# Editing an antibody Fv against a Dabb family protein

The target was a Dabb family protein from Eubacteriales.

Target sequence: MIRHIVAWAHQKGFSAEENQHNAQKVKETLEALKGQIEGVVELEVLIDPLDTSDKSVMLISLFASQAALAAYQVHPAHLEAAGFVKSVMEERICLDFDLG

Starting antibody Fv: VH: QVQLQESGPGLVKPSETLSLTCAVSGHSISGGIWSGWIRQPPGRGLEWIGSIYNLGRANTNPSLKSRATISVDTSKNQFSLKLNSVTAADTAVYYCARIGKSILNWAYWGQGTLVTVSS VL: DIQLTQSPSFLSASVGDRVTIICRASQGIIEFFAWYQQKPGKAPKLLIYAALALQSGVPSRFSGSGSGTEFTLTISSLQPEDFATYYCQQDGSNPETFGQGTKVEIK

Modelled complex:
């Protein structure tokens, strides 16, 4: 199984209320993908970071295989969601681990 | 068939504002839409100027030091570039581009328009 | 800024050759990596998006691979129409950046 973790910061120029709204919409949009895309075992978005967090929004997901992760990344539903995420988030990091 | 067409002056004097418009035709657009401007100085590589999401929020290249403004008119299916305080270094072929449906890279390009900055 | 460095910058090859172009990124990229072909006097044409997906209408001799910091464009059997300049591009971090280009010329 593949552990796929992505984290972002809020784009500059949004108010605190806008950041909270945008984060909630990111969570709803990305979590809906689990029901639309085969091979997604787990997908959760966390949006309320503690003050010690360097990033503000995190996707934590689990995929059946590397092939499932690759298919997810080019899936039309994911790409549409990623377009919205790109419009409100920045400083993306990604961590991928093979759990065996 | 999706088509993009740049329009605007081909010659701009130093210190003036370069202004270009891109008209998009031949396609019904739905969902999130990113549009952008890319330039290429003669004989040189490609440089991203900026991108705009169809809700009107733009990101521009920091190397242009806030001289670039990108706007969108969704009712006309058009987007625009203004580049202030131009110099000879801004002479380039300017391309407008748009993402495809469910593709986040630049799937559609205009033919390009040469803008020369000269006295 | 993520810098993209292409290898080689220039390539001389014959029709039928297998051609490999490498793009190295200064930081990791996963989702928003692309390859473009540009012929003289023409706009760039998207070949590969999301690192490995073939754009509609692009011949199957073109393929993309790689992840993280190293990405590869392969042309399995070079055709006369493939002599062009190739650019890699990342869109995972602003500013978007392009590689310096790889010119593929006839040997």
């Amino acid at each position: 199984m593949i552990r796929h973790i992505v984290a972002w910061a809020h784009q500059k120029g949004f108010s605190a209320e806008e950041n909270q709204h945008n984060a909630q919409k990111v969570k709803e949009t990305l979590e809906a993908l689990k029901g639309q895309i085969e091979g997604v075992v787990e997908l959760e978005v966390l949006i309320d970071p503690l003050d010690t967090s360097d990033k503000s929004v995190m996707l934590i997901s689990l995929f059946a295989s590397q092939a499932a992760l690759a298919a997810y990344q080019v899936h039309p539903a994911h790409l549409e969601a990623a377009g919205f995420v790109k419009s409100v988030m920045e400083e993306r990091i990604c961590l991928d681990f093979d759990l065996g | 068939q999706v088509q993009l067409q740049e329009s605007g002056p081909g010659l701009v004097k130093p210190s003036e504002t370069l202004s270009l418009t891109c008209a998009v035709s031949g396609h019904s657009i739905s969902g999130g839409i990113w549009s952008g401007w890319i330039r290429q100085p003669p004989g040189r590589g490609l440089e991203w100027i900026g991108s705009i999401y169809n809700l009107g929020r733009a990101n521009t290249n920091p190397s242009l030091k806030s001289r670039a403004t990108i706007s969108v008119d969704t009712s006309k299916n058009q987007f625009s570039l203004k580049l202030n305080s131009v110099t000879a270094a801004d002479t380039a072929v300017y391309y407008c581009a748009r993402i495809g449906k469910s593709i986040l890279n630049w799937a559609y390009w205009g033919q390009g328009t040469l803008v020369t900055v000269s006295s | 800024d993520i810098q993209l460095t292409q290898s080689p910058s220039f390539l001389s090859a014959s029709v039928g050759d297998r051609v490999t172009i490498i793009c190295r990124a200064s930081q990791g990229i996963i989702e928003f990596f692309a390859w473009y072909q540009q012929k003289p006097g023409k706009a760039p044409k998207l070949l590969i998006y999301a690192a490995l997906a073939l754009q509609s209408g692009v011949p199957s001799r073109f393929s993309g691979s790689g992840s993280g910091t190293e990405f590869t464009l392969t042309i399995s059997s070079l055709q006369p129409e493939d002599f062009a300049t190739y650019y890699c591009q990342q869109d995972g971090s602003n500013p978007e950046t392009f590689g310096q280009g790889t010119k593929v010329e006839i040997k």

All structures and outcomes described here were predicted by computer, and none was tested in the laboratory.

## H:Tyr53→Pro + L:Phe32→Leu

The mutant H:Tyr53→Pro + L:Phe32→Leu was predicted to bind far worse than the starting design, which remained the current lead. (H: and L: mark the antibody's heavy and light chains, each numbered sequentially; residues without a prefix belong to the target.)

H:Tyr53 in CDR-H2 had rested against Phe84 and Ser87, and L:Phe32 in CDR-L1 against Ala82, all in a helical part of the target. The mutant could not be placed reliably on the target. Removing both aromatic rings may have left too little surface against the helix, and proline also restricts the backbone, but neither edit could be blamed individually.

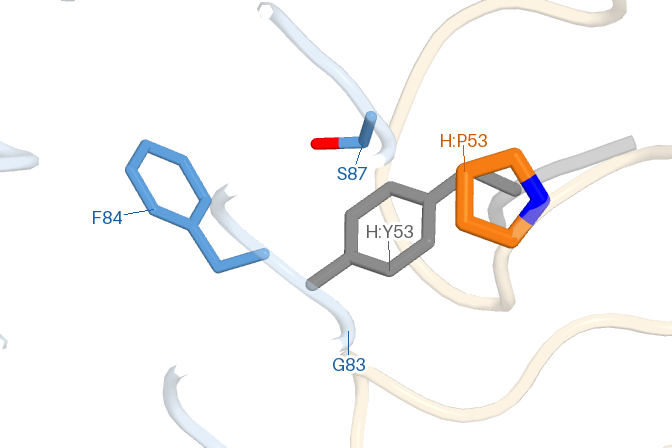
H:Tyr53→Pro near Gly83, Phe84 and Ser87, with the old side chain in gray, the new one in orange and target residues in blue. These views use one predicted model apiece and draw its polar contacts as dashes; the text counts only contacts that most of the models share.

## L:Ile30→His + L:Glu96→Asp

L:Ile30→His + L:Glu96→Asp ranked about level with the current lead and was not kept. Histidine at position 30 in CDR-L1 touched Cys94, as isoleucine had. In CDR-L3, the shorter aspartate preserved the salt bridge to Lys86, and the backbone of L:Asp91 gained a hydrogen bond to that lysine. Keeping the original contacts fitted the unchanged outcome, although opposing effects could have cancelled.

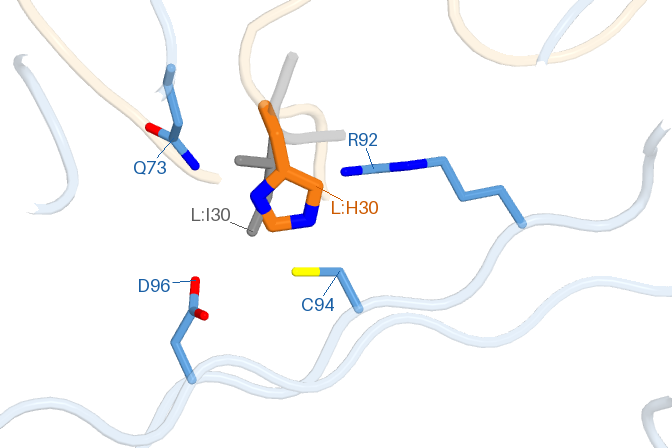
L:Ile30→His with target residues Gln73, Arg92, Cys94 and Asp96.

## H:Ser102→Ile

On its own, H:Ser102→Ile produced a large predicted loss and was discarded. The small serine in CDR-H3 had lain against Pro76, whereas the mutant had no dependable binding position. Isoleucine is bulkier, branches close to the backbone and lacks a hydroxyl, so the site probably offered little room, needed a polar group, or both.

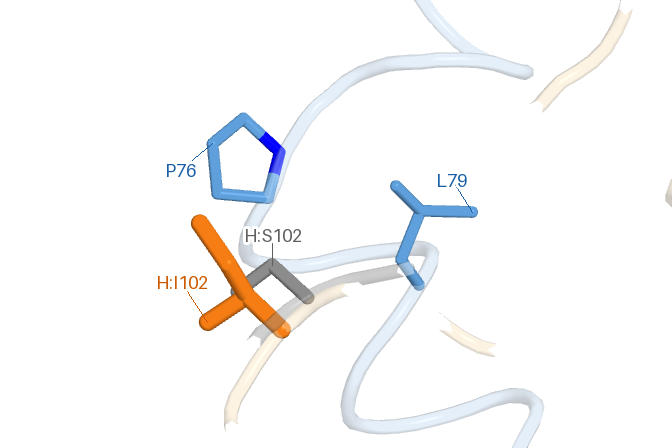
H:Ser102→Ile beside Pro76 and Leu79 of the target.

## H:Tyr53→Phe + L:Ile30→Leu

The pair H:Tyr53→Phe + L:Ile30→Leu ranked far lower than the current lead and was dropped. Tyrosine had contacted Phe84 and Ser87, and isoleucine Cys94; after the edits, the arrangement of the complex was uncertain. One edit only removed a hydroxyl and the other moved a branch point. The earlier contacts did not explain so large a drop or show which edit caused it.

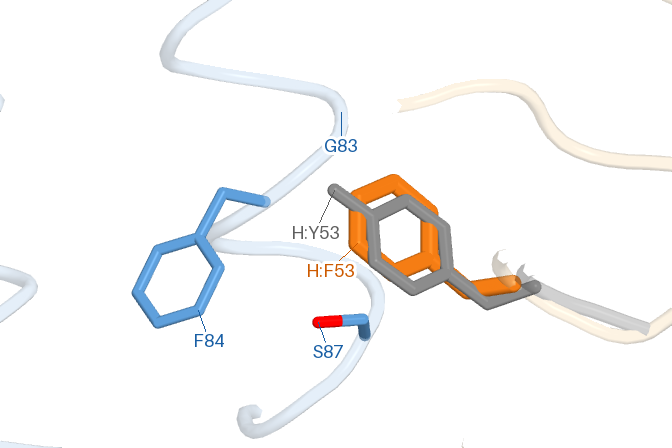
H:Tyr53→Phe with the target's Gly83, Phe84 and Ser87.

## H:Arg57→Trp + H:Asn59→Tyr

In CDR-H2, H:Arg57→Trp + H:Asn59→Tyr was predicted to destabilize the complex greatly, so the current lead stood. H:Arg57 had reached a target loop, forming hydrogen bonds to Gln11 and the backbone of Lys12 while lying against Phe14. H:Asn59 had only grazed Gln11.

No trustworthy pose emerged for the mutant. A rigid tryptophan could hardly be expected to copy arginine's reach and hydrogen bonding, though crowding by the new tyrosine might also have contributed.

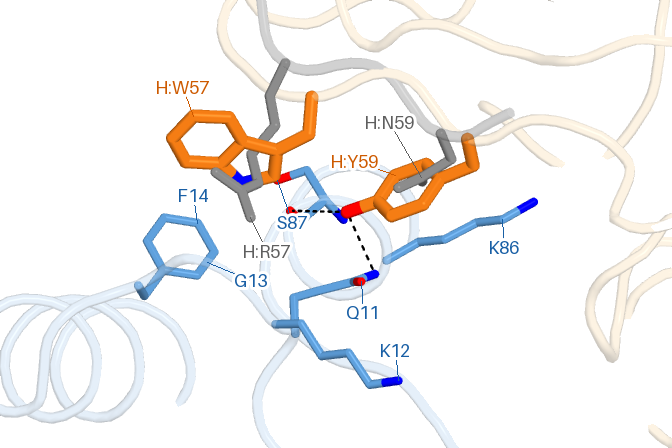
H:Arg57→Trp + H:Asn59→Tyr with Gln11, Lys12, Gly13, Phe14, Lys86 and Ser87 of the target.

## H:Leu104→Lys

With H:Leu104→Lys, the antibody was predicted to bind far worse, and the edit was rejected. This CDR-H3 leucine had covered Ala82 and Gly83, while the lysine mutant lacked a convincing placement. Alanine and glycine leave a shallow patch on a helix that suits a hydrophobic side chain. Lysine would likely have brought a charge there with no partner to repay the cost of shedding water.

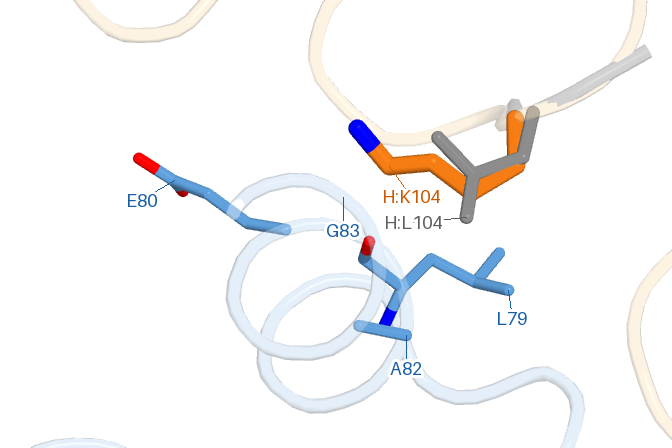
H:Leu104→Lys near target residues Leu79, Glu80, Ala82 and Gly83.

## L:Asp91→Ser

L:Asp91→Ser gave a predicted gain, and this mutant became the current lead. The CDR-L3 aspartate had formed a salt bridge with Lys86; serine instead held the lysine through a hydrogen bond from its own backbone. Further away, H:Lys101 gained a salt bridge with Glu80, H:Ser102 a hydrogen bond to Glu80, and H:Arg57 a contact with Gly13.

Because L:Glu96 already paired with Lys86, another acid may have been dispensable. The small neutral serine perhaps let the antibody settle so that CDR-H3 could reach Glu80.

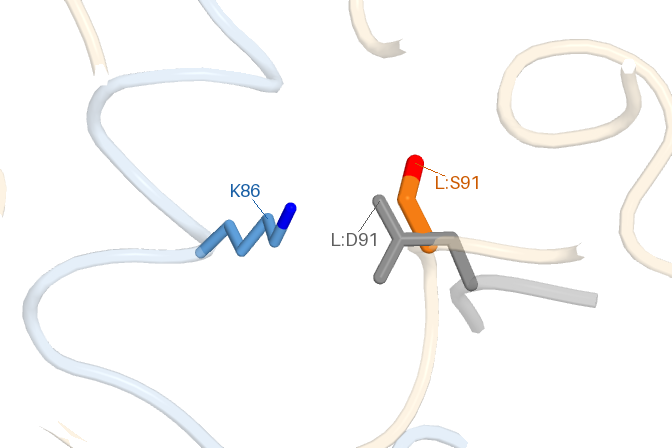
L:Asp91→Ser beside the target's Lys86.

## H:Lys101→Pro + L:Ile30→His

Made on the new lead, H:Lys101→Pro + L:Ile30→His ranked lower and was set aside. Proline gave up the lysine's salt bridge with Glu80 and made no lasting target contact, and neighboring H:Ser102 lost its hydrogen bond to Glu80. L:Ile30, which by now only brushed Gln73, gave way to a histidine touching Cys94. H:Leu104 gained contact with Gly83, but L:Phe32 left Arg92.

Releasing Glu80 was a plausible cost, though this pair could not separate it from the histidine's effect.

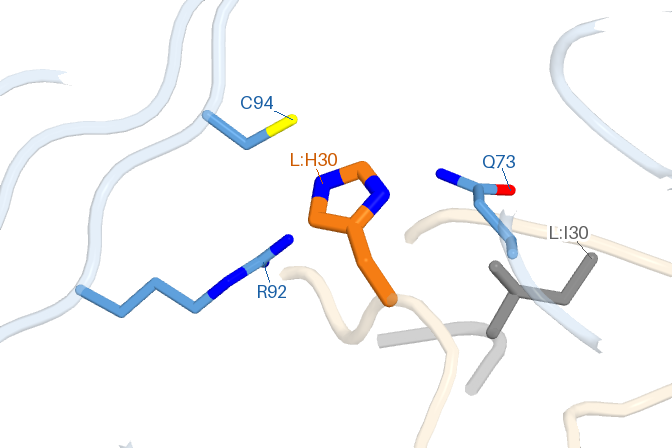
L:Ile30→His with Gln73, Arg92 and Cys94 of the target.

## L:Ile30→His

By itself, L:Ile30→His was predicted to bind worse than the current lead and was not retained. Histidine again exchanged a faint touch on Gln73 for contact with Cys94, and H:Leu104 again met Gly83. Meanwhile H:Leu104 lost Leu79, L:Glu31 lost His78 and L:Phe32 lost Arg92.

Reaching Cys94 seemed to draw the antibody away from more useful contacts. The same edit had been tolerated alongside L:Glu96→Asp in the starting design, where isoleucine already touched Cys94, so its cost probably depended on context. This result also meant that the preceding loss could not be assigned to H:Lys101→Pro.

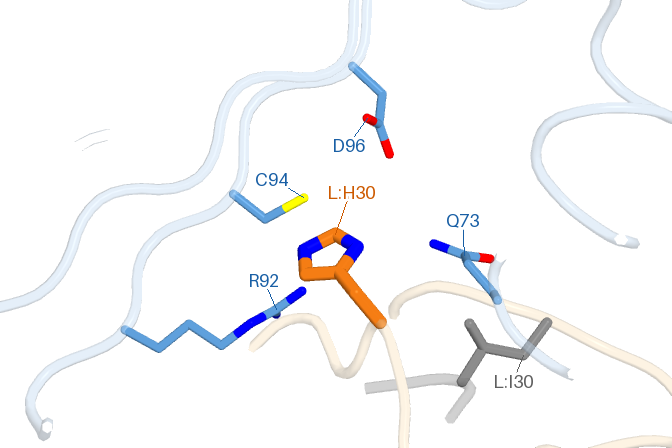
L:Ile30→His shown with the target's Gln73, Arg92, Cys94 and Asp96.

## H:Trp106→Tyr + L:Pro95→His

The mutant H:Trp106→Tyr + L:Pro95→His ranked higher and took over as the current lead. Neither position, in CDR-H3 and CDR-L3 respectively, contacted the target consistently before or after. The new contact lay between L:Asn94 and Glu90, in a target loop. The edits may have altered how the antibody loops were supported, but the contacts explained little and neither edit was tested alone.

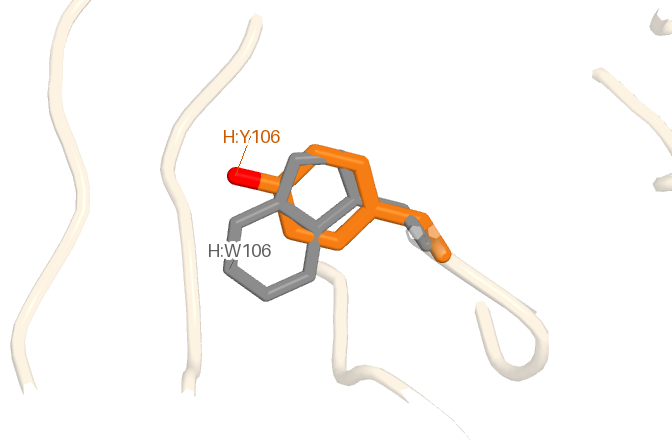
H:Trp106→Tyr, with no target residue close enough to be drawn.

## L:Phe32→Tyr + L:Ser91→Arg

A predicted loss followed from L:Phe32→Tyr + L:Ser91→Arg, leaving the current lead in place. Phenylalanine had touched both Ala82 and Arg92, whereas tyrosine kept only Arg92. Arginine at position 91 retained the backbone hydrogen bond to Lys86 and leaned against that lysine, bringing positive charges together. The salt bridge from L:Glu96 to Lys86 disappeared.

New hydrogen bonds, from the L:Ser93 backbone to Lys86 and from L:Asn94 to Glu90, evidently did not compensate. Repulsion was a reasonable suspect, as was the lost contact with Ala82.

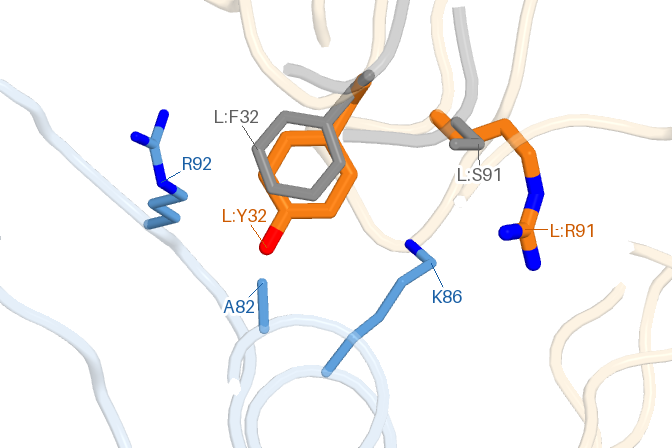
L:Phe32→Tyr + L:Ser91→Arg with target residues Ala82, Lys86 and Arg92.

## H:Asn59→His + L:Ala53→Leu

Together, H:Asn59→His + L:Ala53→Leu were predicted to stabilize the complex, and both were carried into the current lead. Histidine only skimmed Gln11, like asparagine before it. In CDR-L2, alanine had made no persistent contact, but the longer leucine reached Val74. L:Asn94 lost its contact with Glu90.

Added hydrophobic contact with the valine was the simplest explanation, although a contribution from histidine could not be excluded.

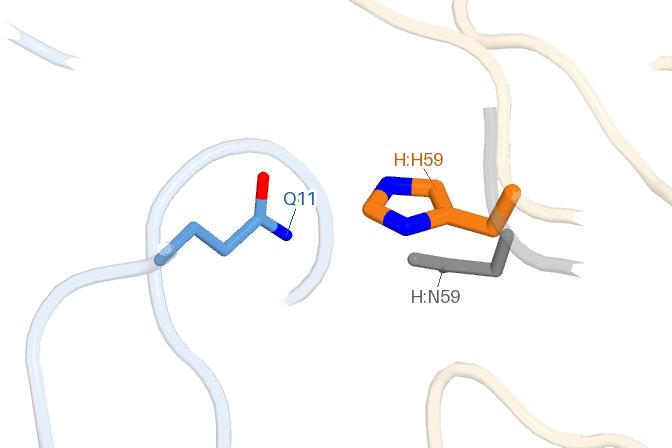
H:Asn59→His near the target's Gln11.

## H:Gly32→Pro + L:Gly92→Tyr

H:Gly32→Pro + L:Gly92→Tyr left predicted binding about unchanged and was not adopted. Neither glycine had held the target, nor did the new proline in CDR-H1. The CDR-L3 tyrosine lay against Arg92 and formed a hydrogen bond to its backbone. H:Tyr53 gained contact with Phe84, and L:Glu31 with Gln73 and Leu79, but L:Phe32 lost Arg92.

One aromatic ring apparently replaced another at Arg92, which may be why the added contacts brought no clear benefit.

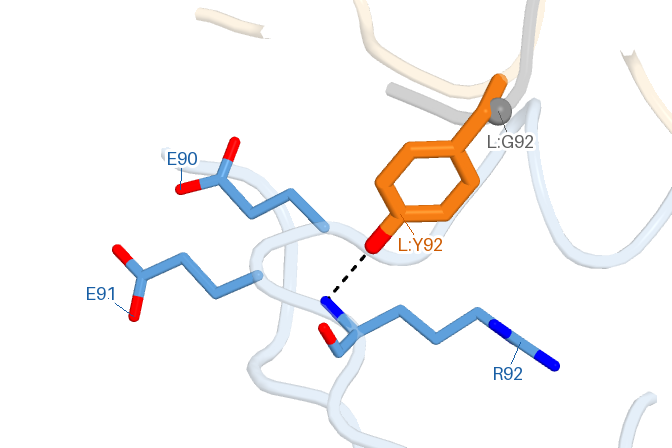
L:Gly92→Tyr with Glu90, Glu91 and Arg92 of the target.

## H:Tyr53→Arg + L:Ser93→Arg

The combination H:Tyr53→Arg + L:Ser93→Arg ranked far lower and was discarded. Arginine at heavy-chain position 53 kept tyrosine's contact with Ser87 and added a hydrogen bond to its backbone. In CDR-L3, a marginal contact with Lys86 became an equally marginal one with Arg92.

H:Trp34 lost its hydrogen bond to the Gly83 backbone, and H:Arg57 slid from Gly13 and Phe14 toward Lys12. L:Ile30 picked up Val74 and L:Glu31 picked up Gln73. The long, positive side chains appeared to have shifted the antibody at the expense of its heavy-chain anchors, though their separate roles were unresolved.

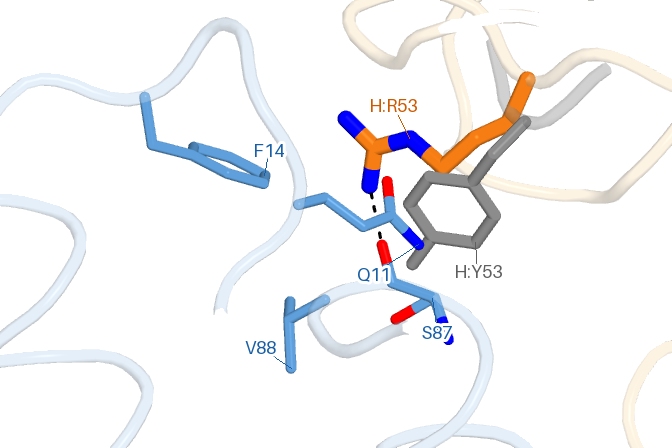
H:Tyr53→Arg with the target's Gln11, Phe14, Ser87 and Val88, showing the old binder laid onto the new pose.

## H:Tyr53→His

The single edit H:Tyr53→His was predicted to bind worse, and tyrosine stayed. Both side chains rested against Ser87, so the contacts did not account for the difference. The smaller, more polar ring may have covered the surface less well. Every mutant lacking this tyrosine had fallen behind, but only this one isolated the position.

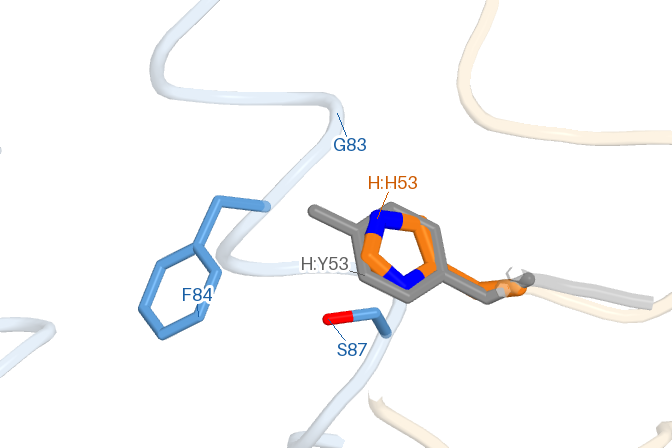
H:Tyr53→His beside target residues Gly83, Phe84 and Ser87.

## The final design

The best design carried H:Asn59→His + H:Trp106→Tyr + L:Ala53→Leu + L:Asp91→Ser + L:Pro95→His. It was predicted to bind far better than the starting antibody, with a confidently modelled interface.

Final antibody Fv: VH: QVQLQESGPGLVKPSETLSLTCAVSGHSISGGIWSGWIRQPPGRGLEWIGSIYNLGRAHTNPSLKSRATISVDTSKNQFSLKLNSVTAADTAVYYCARIGKSILNYAYWGQGTLVTVSS VL: DIQLTQSPSFLSASVGDRVTIICRASQGIIEFFAWYQQKPGKAPKLLIYAALLLQSGVPSRFSGSGSGTEFTLTISSLQPEDFATYYCQQSGSNHETFGQGTKVEIK

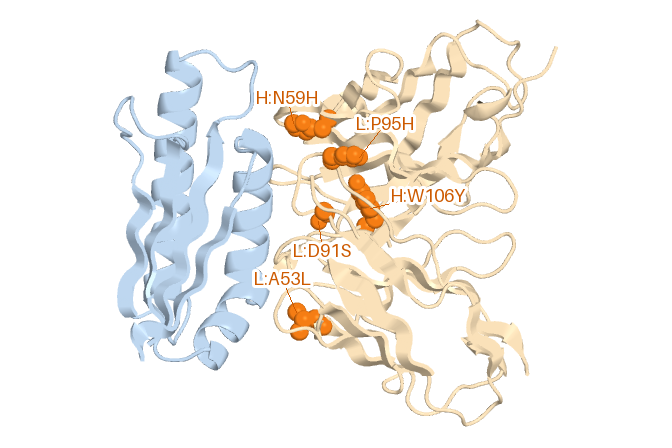
The whole final complex, with the target in pale blue, the binder in pale orange and side chains that differ from the start as orange spheres.

## What this target wants from a binder

The predictions favored hydrophobic and aromatic cover along the helical surface from Gln73 to Ser87. H:Leu104 lay over Leu79 and Ala82, L:Phe32 spanned Ala82 and Arg92, and L:Ala50 and L:Leu53 met Val74. H:Tyr53 covered Ser87, while H:Trp34 lay against Lys86 and Ser87 and hydrogen-bonded to the Gly83 backbone.

Around this surface, they favored well-placed polar partners: H:Lys101 and a small H:Ser102 for Glu80, acidic L:Glu31 for Arg92, and acidic L:Glu96 with a small neutral L:Ser91 for Lys86. H:Arg57 supplied a long hydrogen-bond donor for the loop from Lys12 to Phe14.

The clearest things to avoid, by these predictions, were a bulky hydrophobic residue at H:102, a positive charge at H:104, replacement of H:Tyr53, and histidine at L:30 once L:Ser91 was present. Arginine beside Lys86 and removal of H:Arg57 also looked unfavorable, on evidence from paired edits only. New contacts were not enough in themselves, and tended to bring no predicted gain when they displaced these anchors.